Scientist: The target is the preprotein translocase subunit SecB from Thermotogae.

Target sequence: MSVSLDLDDPELEYRRADNGCLLGLLSLSVKVRGRSGRKIALKLDATIKGRFEAPENMEDKTFEDFCMISGTATLIPLLRATIISFTSQAGMNPPIRIPLINVPQSLSKTTLSEKREKNRE

Starting minibinder: EEEEEEEDLAAALAALLAFLAAGGIRMIIYFNLRLLLGDFDDDDDDDDDDFRKYYREYSFFVEFDRDRSPEENERRFLRAFRRAFRLR

Modelled complex:
């Protein structure tokens, strides 16, 4: 069985609530497919979400960058560990191990609003 | 083996604790995972009937709160994590 893994880009939704506090929801999703010959024998879809709340005196841009960079850096290892544990408990040997997932290079290189990652085609 | 899995989880919790210590931000984690085993056609990603072959869904919810000590937050995460793995 060959295994392919696809990690979606992080998705962040954030807003300032009426009381002035910042609220953010960061979502990370991964899809794993295991192939046996011409058929797919395994489908694994996993989503981890982090909900962040920050005090009103934090600037919107600072909060957005914090969620995208620090939030992703926190959630990826949790997602990895959870998938390893769940697939081990399901009897998979070896378990599914997502690699150390780079935050999209555009996020680690600059703030989200200033620069695009160059395309690799 | 199990050592690497525990080290990955410990590293993730250490990163979380550093994140909380960096200040002022409250975090709640939601996790959902769907695992399906069986024979599926390659071009059919939206097939409800294939759920009958083998289907496992795991989800857990953990609130990390700066009003709690980092040790308490870690303990709550590990409890929820361990409970989600009780398949048998």
């Amino acid at each position: 069985m060959s295994v392919s893994l696809d990690l979606d880009d992080p998705e962040l939704e954030y807003r300032r609530a009426d009381n002035g506090c910042l609220l953010g929801l960061l979502s990370l999703s991964v899809k794993v497919r295991g192939r046996s010959g011409r058929k797919i024998a395994l489908k694994l879809d996993a989503t981890i979400k982090g909900r962040f709340e920050a005090p009103e005196n934090m600037e919107d841009k600072t909060f957005e960058d914090f969620c995208m960079i620090s939030g992703t850096a926190t959630l990826i290892p949790l997602l990895r560990a959870t998938i390893i544990s769940f697939t081990s408990q399901a009897g998979m040997n070896p378990p599914i191990r997502i690699p150390l997932i780079n935050v999209p290079q555009s996020l680690s290189k600059t703030t989200l609003s200033e620069k695009r990652e160059k395309n690799r085609e | 083996e199990e050592e690497e899995e525990e080290e990955d989880l410990a590293a993730a919790l250490a990163a979380l604790l550093a994140f909380l210590a960096a200040g002022g931000i409250r975090m709640i984690i939601y996790f959902n995972l769907r695992l399906l085993l069986g024979d599926f056609d390659d071009d059919d990603d939206d097939d409800d009937d294939d759920f009958r072959k083998y289907y496992r869904e795991y989800s857990f919810f953990v609130e990390f709160d700066r009003d709690r000590s980092p040790e308490e937050n870690e303990r709550r995460f590990l409890r929820a994590f361990r409970r989600a793995f009780r398949l048998r």

The structures and outcomes here all come from computational prediction, with no experimental check.

In the first round, which way does affinity move with L9Y/D39E in the binder?

Colleague: It is predicted to stay about where it is, so the starting design remains the parent. That design has no reliable placement on the target. In the variant, Y9 finds no lasting partner and E39 only grazes the target's K39 and I40.

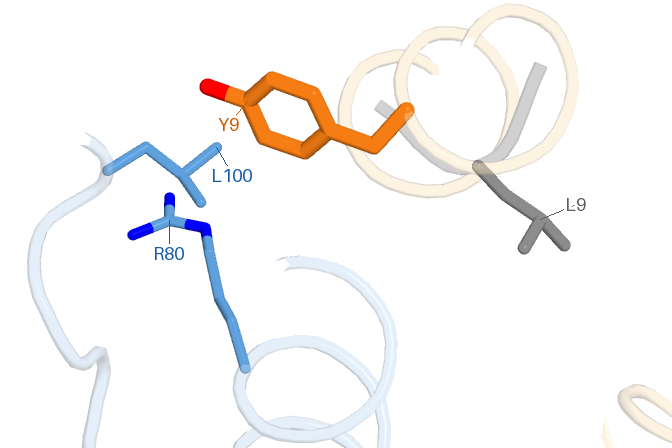
L9Y near target R80 and L100, with the old binder overlaid on the new pose, the old side chain gray, the new one orange and target residues blue. These views use one predicted model apiece and draw its polar contacts as dashes; the text counts only contacts that most of the models share.

Scientist: Is R26Y/L35K expected to keep, gain or lose binding?

Colleague: It is likely to lose binding, and we keep the parent. Both replacements lie in the binder's first strand, one removing a positive charge and the other adding one. Neither design docks convincingly, so contacts cannot explain the drop.

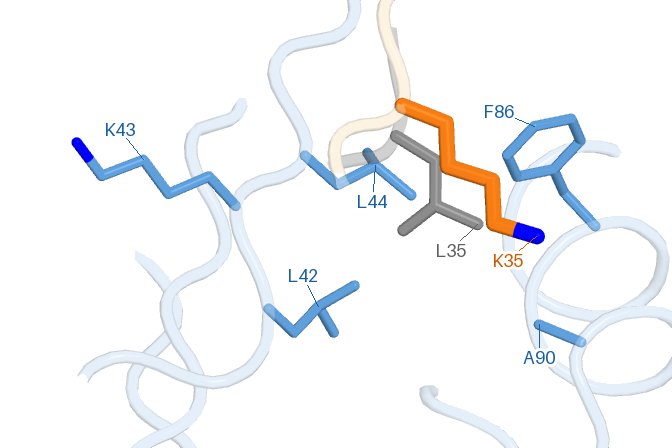
L35K with target L42, L44, F86 and A90.

Scientist: Should I prioritize F31M/F85L?

Colleague: Yes, predicted binding rises sharply, and this becomes the parent. The binder now has a defined position. M31, in its first strand, nestles among the target's I48, L78, L79 and T82, while L85, in its second helix, rests against target S85 and F86. Flexible methionine and smaller leucine may fit where rigid rings could not, though we cannot separate their contributions.

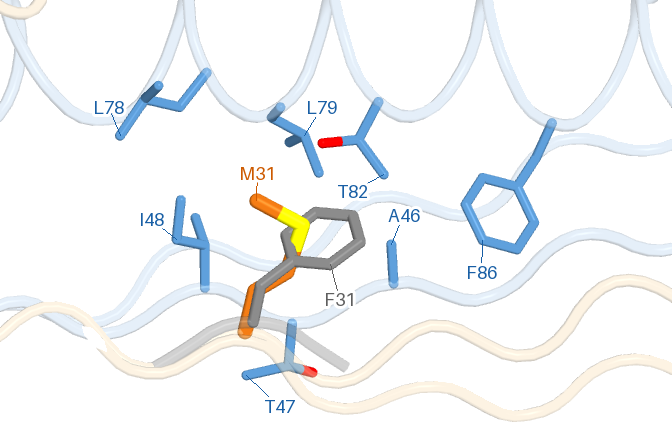
F31M with target I48, L78, L79 and T82.

Scientist: Does D8E/M27V gain or lose affinity relative to that parent?

Colleague: It gains in the prediction, and both replacements carry forward. In the binder's first helix, E8 keeps the aspartate's contact with target P77 and its salt bridge to R80, and with an extra methylene also reaches A81. Binder E4 picks up target I84. V27 meets target F52 as methionine did, and valine's preference for strands may help.

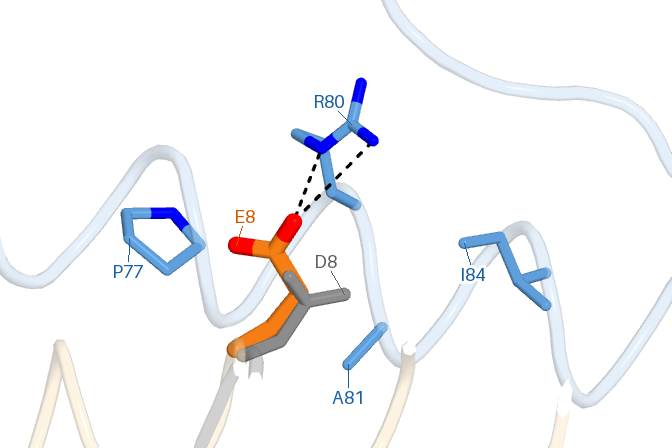
D8E with target P77, R80, A81 and I84.

Scientist: Where does affinity go with E8Y/L35Y?

Colleague: Essentially nowhere, by the prediction, so the parent stands. Y8 extends to target I84 but gives up the salt bridge to R80, as does binder E4. Y35 touches the same target residues as leucine: L42, L44 and F86. Added surface may offset the lost charge pairing.

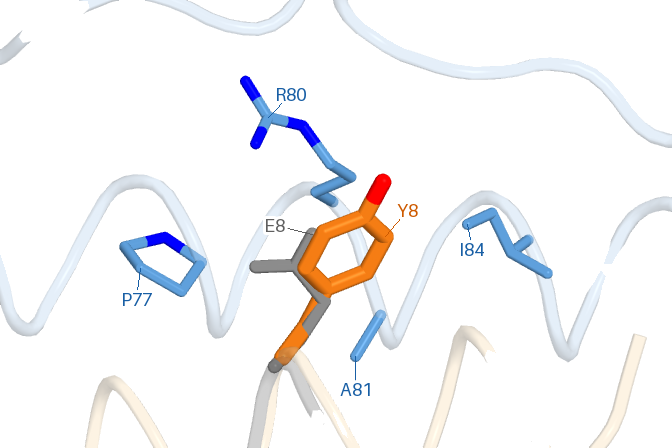
E8Y with target P77, R80, A81 and I84.

Scientist: Would D42E/Y58I keep, gain or lose binding?

Colleague: It is expected to gain, and it becomes the parent. E42, in a binder loop, retains the salt bridge to target R35 and the contact with I40. I58, in the second strand, leans on target F86 as tyrosine did. With those partners unchanged, the cause is unclear, although a new salt bridge from binder R34 to target D45 may contribute.

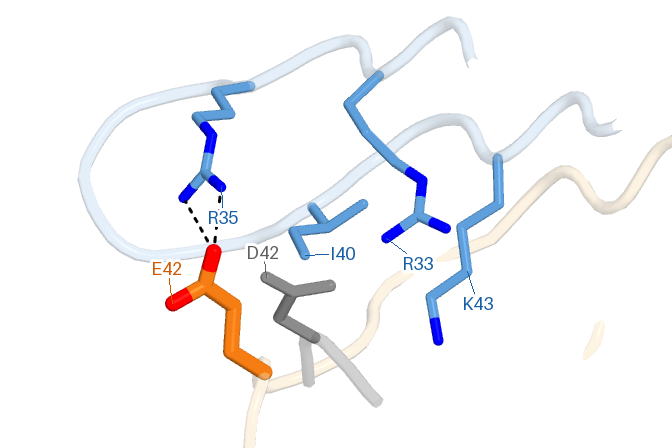
D42E with target R35, I40 and K43.

Scientist: Is E8P/N32H/E57K worth prioritizing?

Colleague: No, modelled binding falls, and the parent stays. P8 holds on to target P77 but loses A81 and the R80 salt bridge. Proline also lacks the amide hydrogen a helix needs, which could explain why binder E4 and E5 lose contacts. H32 preserves the backbone hydrogen bond to target T47, and K57 loses a faint contact with target F86.

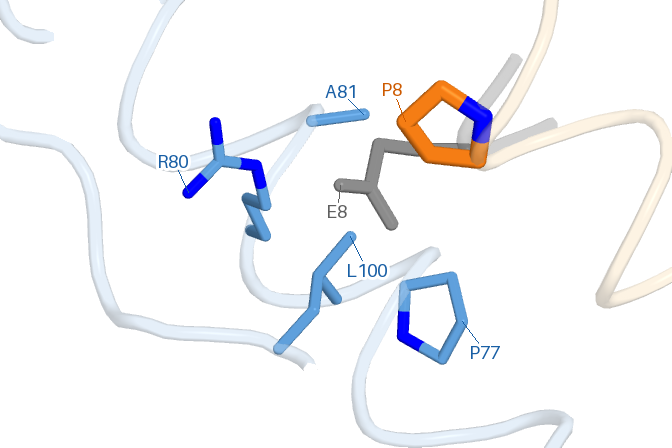
E8P with target P77, R80 and A81.

Scientist: How does D39E/F81N compare with the parent?

Colleague: It loses predicted affinity and is set aside. Binder residue 39 skims the target's K39 and I40 either way. In the second helix, F81 lay against target A81, whereas N81 hydrogen-bonds to T82. That bond may be poor compensation for a large hydrophobic ring. Binder E4 also lets go of target R80 and I84.

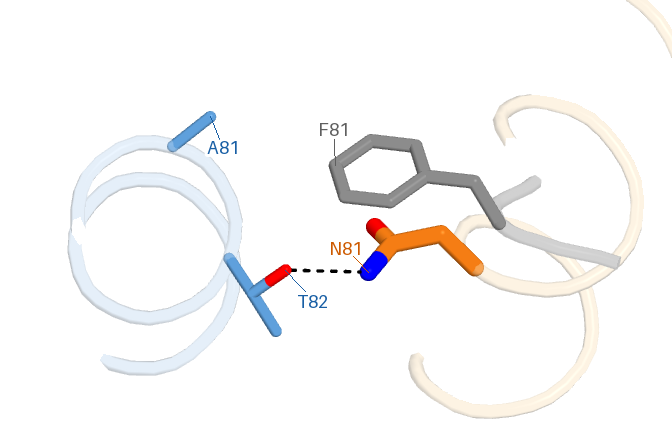
F81N with target A81 and T82.

Scientist: Which direction does L16F/F81N take affinity?

Colleague: Steeply downward in the prediction, so the parent is unchanged. F16, in the first helix, touches target T74 as leucine did, while N81 now has no stable partner. Binder E4 loses its salt bridges to target R80 and R97. The fall exceeds that of the previous round, which also had F81N, so the bulkier F16 may be an added burden.

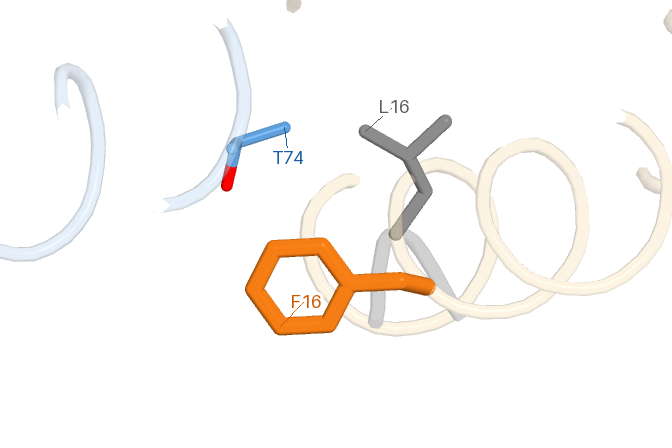
L16F with target T74, the old binder overlaid on the new pose.

Scientist: What is expected for binding with N32M/G38W/R56Q?

Colleague: A loss, and none of these carries forward. M32 and W38 keep their backbone hydrogen bonds to target T47 and A41, and the tryptophan adds contact with A41 and K43. But neighboring binder F40 loses its backbone bond to target I40, so bulk may disturb the end of the strand. Q56 still meets target F86 but lacks arginine's hydrogen bond to Q89.

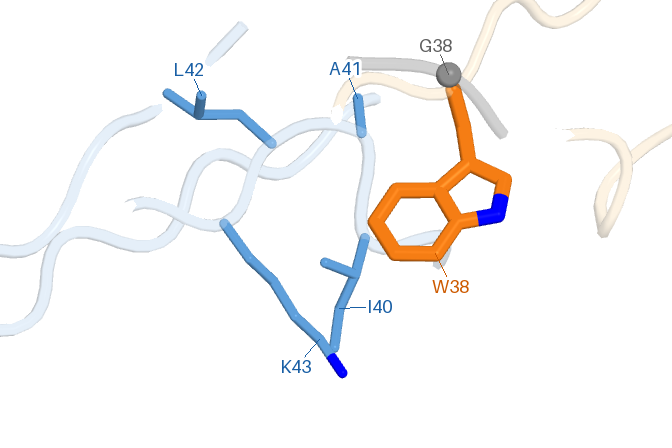
G38W with target I40, A41 and K43.

Scientist: Should A11P/L35F be a priority?

Colleague: No, computed binding drops, and we stay with the parent. F35 keeps leucine's partners and adds target T87, A90 and M92. However, P11 puts a proline inside the first helix, its light touch on target P77 disappears, and binder E4 loses R80, R97 and I84. Helix distortion could outweigh the extra contact, though neither replacement is tested alone.

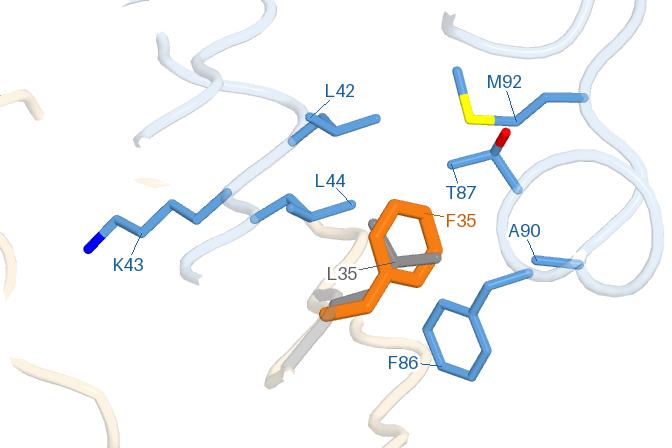
L35F with target L42, L44, F86, T87, A90 and M92.

Scientist: Is affinity gained or lost with E4D/L16T/G38A?

Colleague: Lost, according to the prediction, so the parent remains. Binder E4 paired with target R80 and R97 and touched I84, but the shorter D4 engages none of them. T16 still meets target T74, though threonine suits helices less than leucine. A38 keeps the backbone bond to target A41 and adds a little contact there. The weakened first helix is a plausible cause.

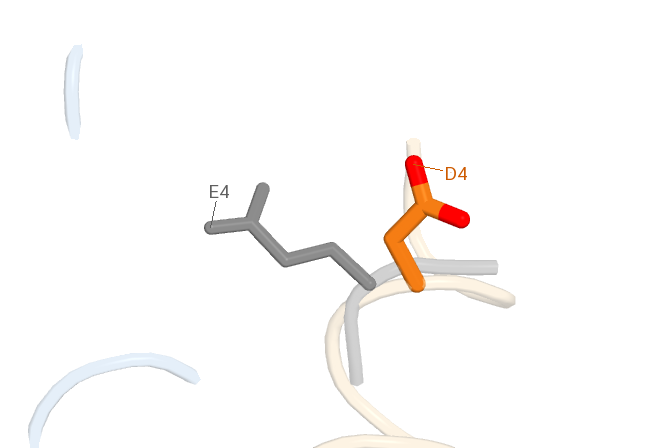
E4D, with the old binder overlaid on the new pose and no target residue near enough to draw.

Scientist: Does F19R/Y30F/L78M keep, gain or lose binding?

Colleague: It is likely to gain, and all three enter the parent. F30 retains the backbone bond to target K49 and now lies against that residue too. R19 gives up phenylalanine's contacts with target F52, F63 and F66, and binder residue 78 has no consistent target partner before or after. The first helix seems to resettle: E4 loses its partners, while E6 reaches target I84 and L13 reaches T74 and P77. That shift may help, but no single replacement can take the credit.

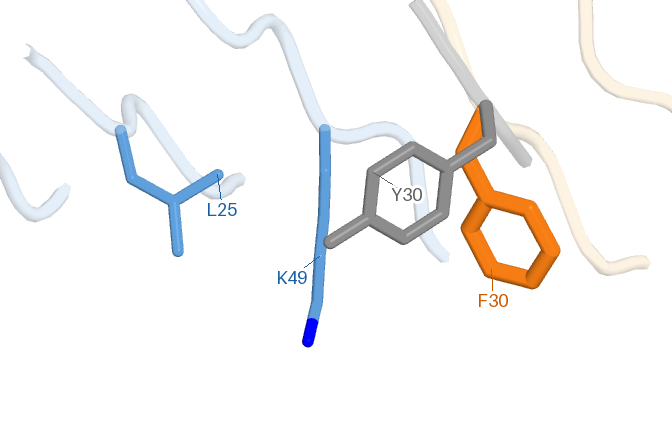
Y30F with target L25 and K49.

Scientist: Which way does L33A/L36V move affinity?

Colleague: The prediction is downward, so we keep the parent. Binder L33 reaches from the first strand to the target's strand residue A46 and helix residues T82, I83 and F86. Alanine keeps only A46 and F86, probably leaving a cavity. V36 maintains the backbone bond to target K43 but loses leucine's side-chain contact with it.

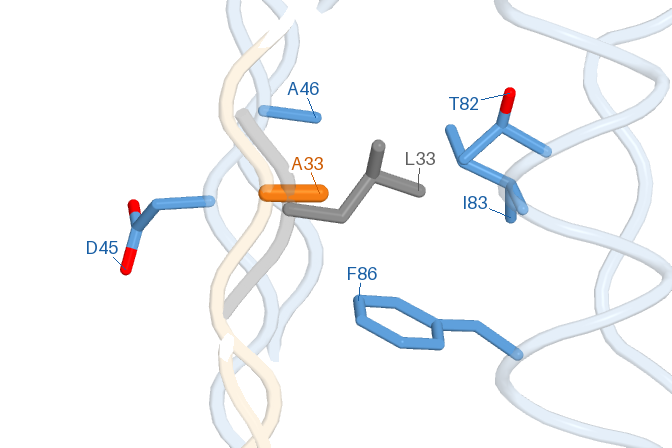
L33A with target A46, T82, I83 and F86.

Scientist: Would you prioritize L33A/E57G/F81N?

Colleague: No, predicted binding falls heavily, and the parent holds. The binder no longer settles into a credible position. L33 and F81 both touched target T82, so replacing them together may strip too much hydrophobic support from that helix. E57 only brushed target F86, but glycine could loosen the binder's second strand.

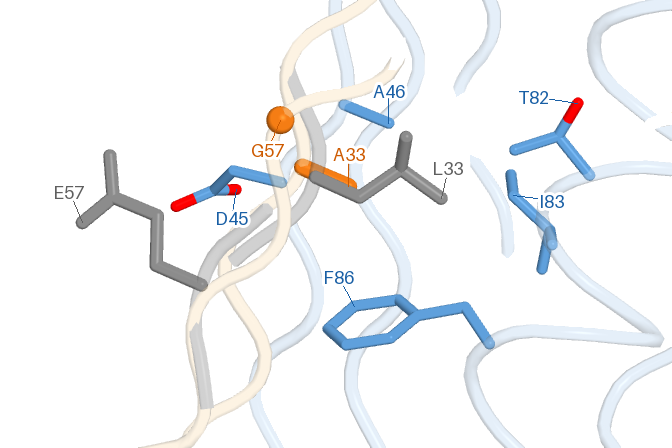
L33A, from the variant also carrying E57G, with target A46, T82, I83 and F86.

Scientist: Does I28V/L36V gain or lose against the parent?

Colleague: It loses a great deal of predicted affinity and is dropped. The backbone bonds to target R51 and K43 survive, but neither valine keeps its predecessor's side-chain contact. Arginine and lysine have long hydrocarbon stems that larger aliphatic residues can cover, so strand pairing alone may be insufficient. Binder L13 also loses target P77.

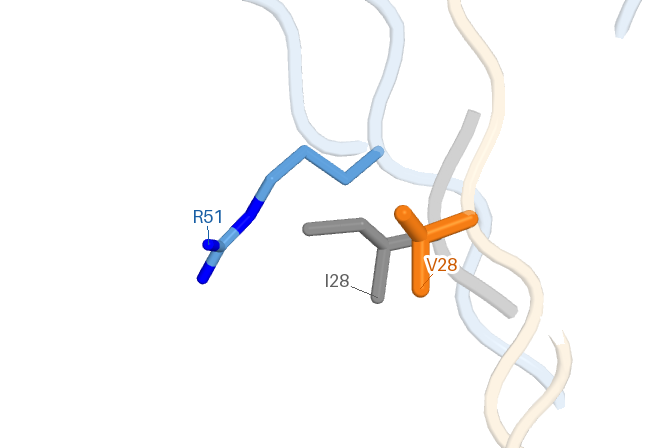
I28V with target R51.

Scientist: What should I expect for binding with E5A/L16F?

Colleague: A large predicted loss, leaving the parent in place. A5 touches target I84 and S85, where glutamate had no regular partner, and F16 presses more firmly on T74 than leucine did. Yet binder L13 loses T74 and P77, and E6 loses I84. The ring may push the helix out of position, which would fit the other steep fall with L16F.

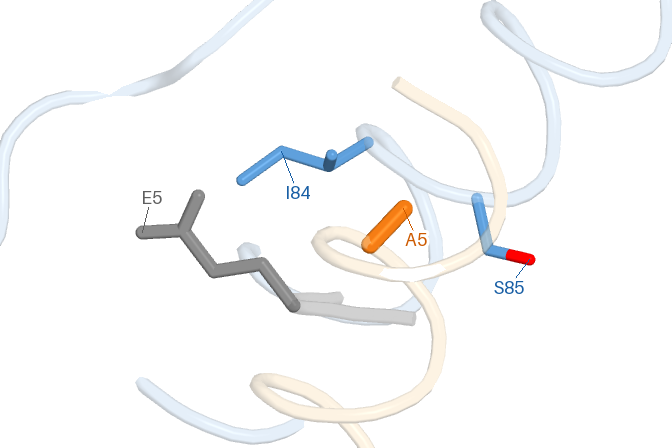
E5A with target I84 and S85, the old binder overlaid on the new pose.

Scientist: Which design is best overall?

Colleague: The one from the F19R/Y30F/L78M round, which also carries F31M/F85L, D8E/M27V and D42E/Y58I. Its interface is confidently modelled, and its predicted binding is far better than the start's.

Final sequence: EEEEEEEELAAALAALLARLAAGGIRVIIFMNLRLLLGDFDEDDDDDDDDFRKYYREISFFVEFDRDRSPEENERRFMRAFRRALRLR

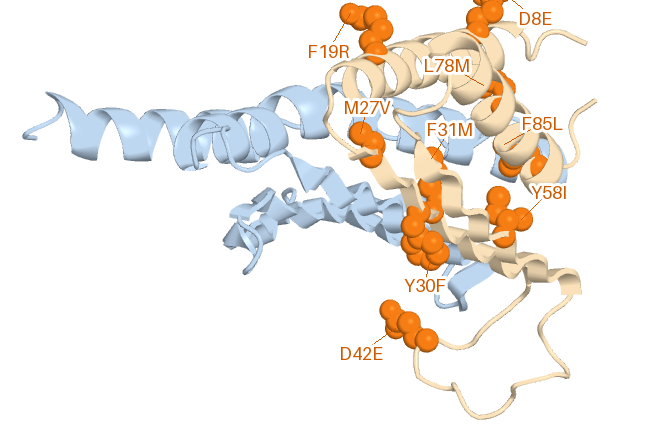
The final complex, with the target pale blue, the binder pale orange and side chains that differ from the start as orange spheres.

Scientist: What does this target want from a binder?

Colleague: The predictions favor a strand that pairs with the target's strand from A41 to E53, through backbone bonds at the even binder positions from 26 to 38. Side chains there matter too, with I28, F30 and L36 covering target R51, K49 and K43. On the other face, hydrophobic M31, L33 and L35 fit between the target's strand and helix, around I48, T82, F86 and L44, while V27 meets F52.

Binder L13 and L17 cover the target's helical surface near T74, and I58, F81 and L85 cover it around T82 and F86. Complementary charges line the edges: binder R26 with target E53, R34 with D45, D41 with K39, and E42 with R35.

The predictions argue against proline in the first helix, phenylalanine at binder position 16, asparagine at 81, smaller side chains at 28, 33 and 36, and replacing G38. Those replacements all came with others, so each warning is an inference. They also discourage adding contacts at one position at the cost of the surrounding fit.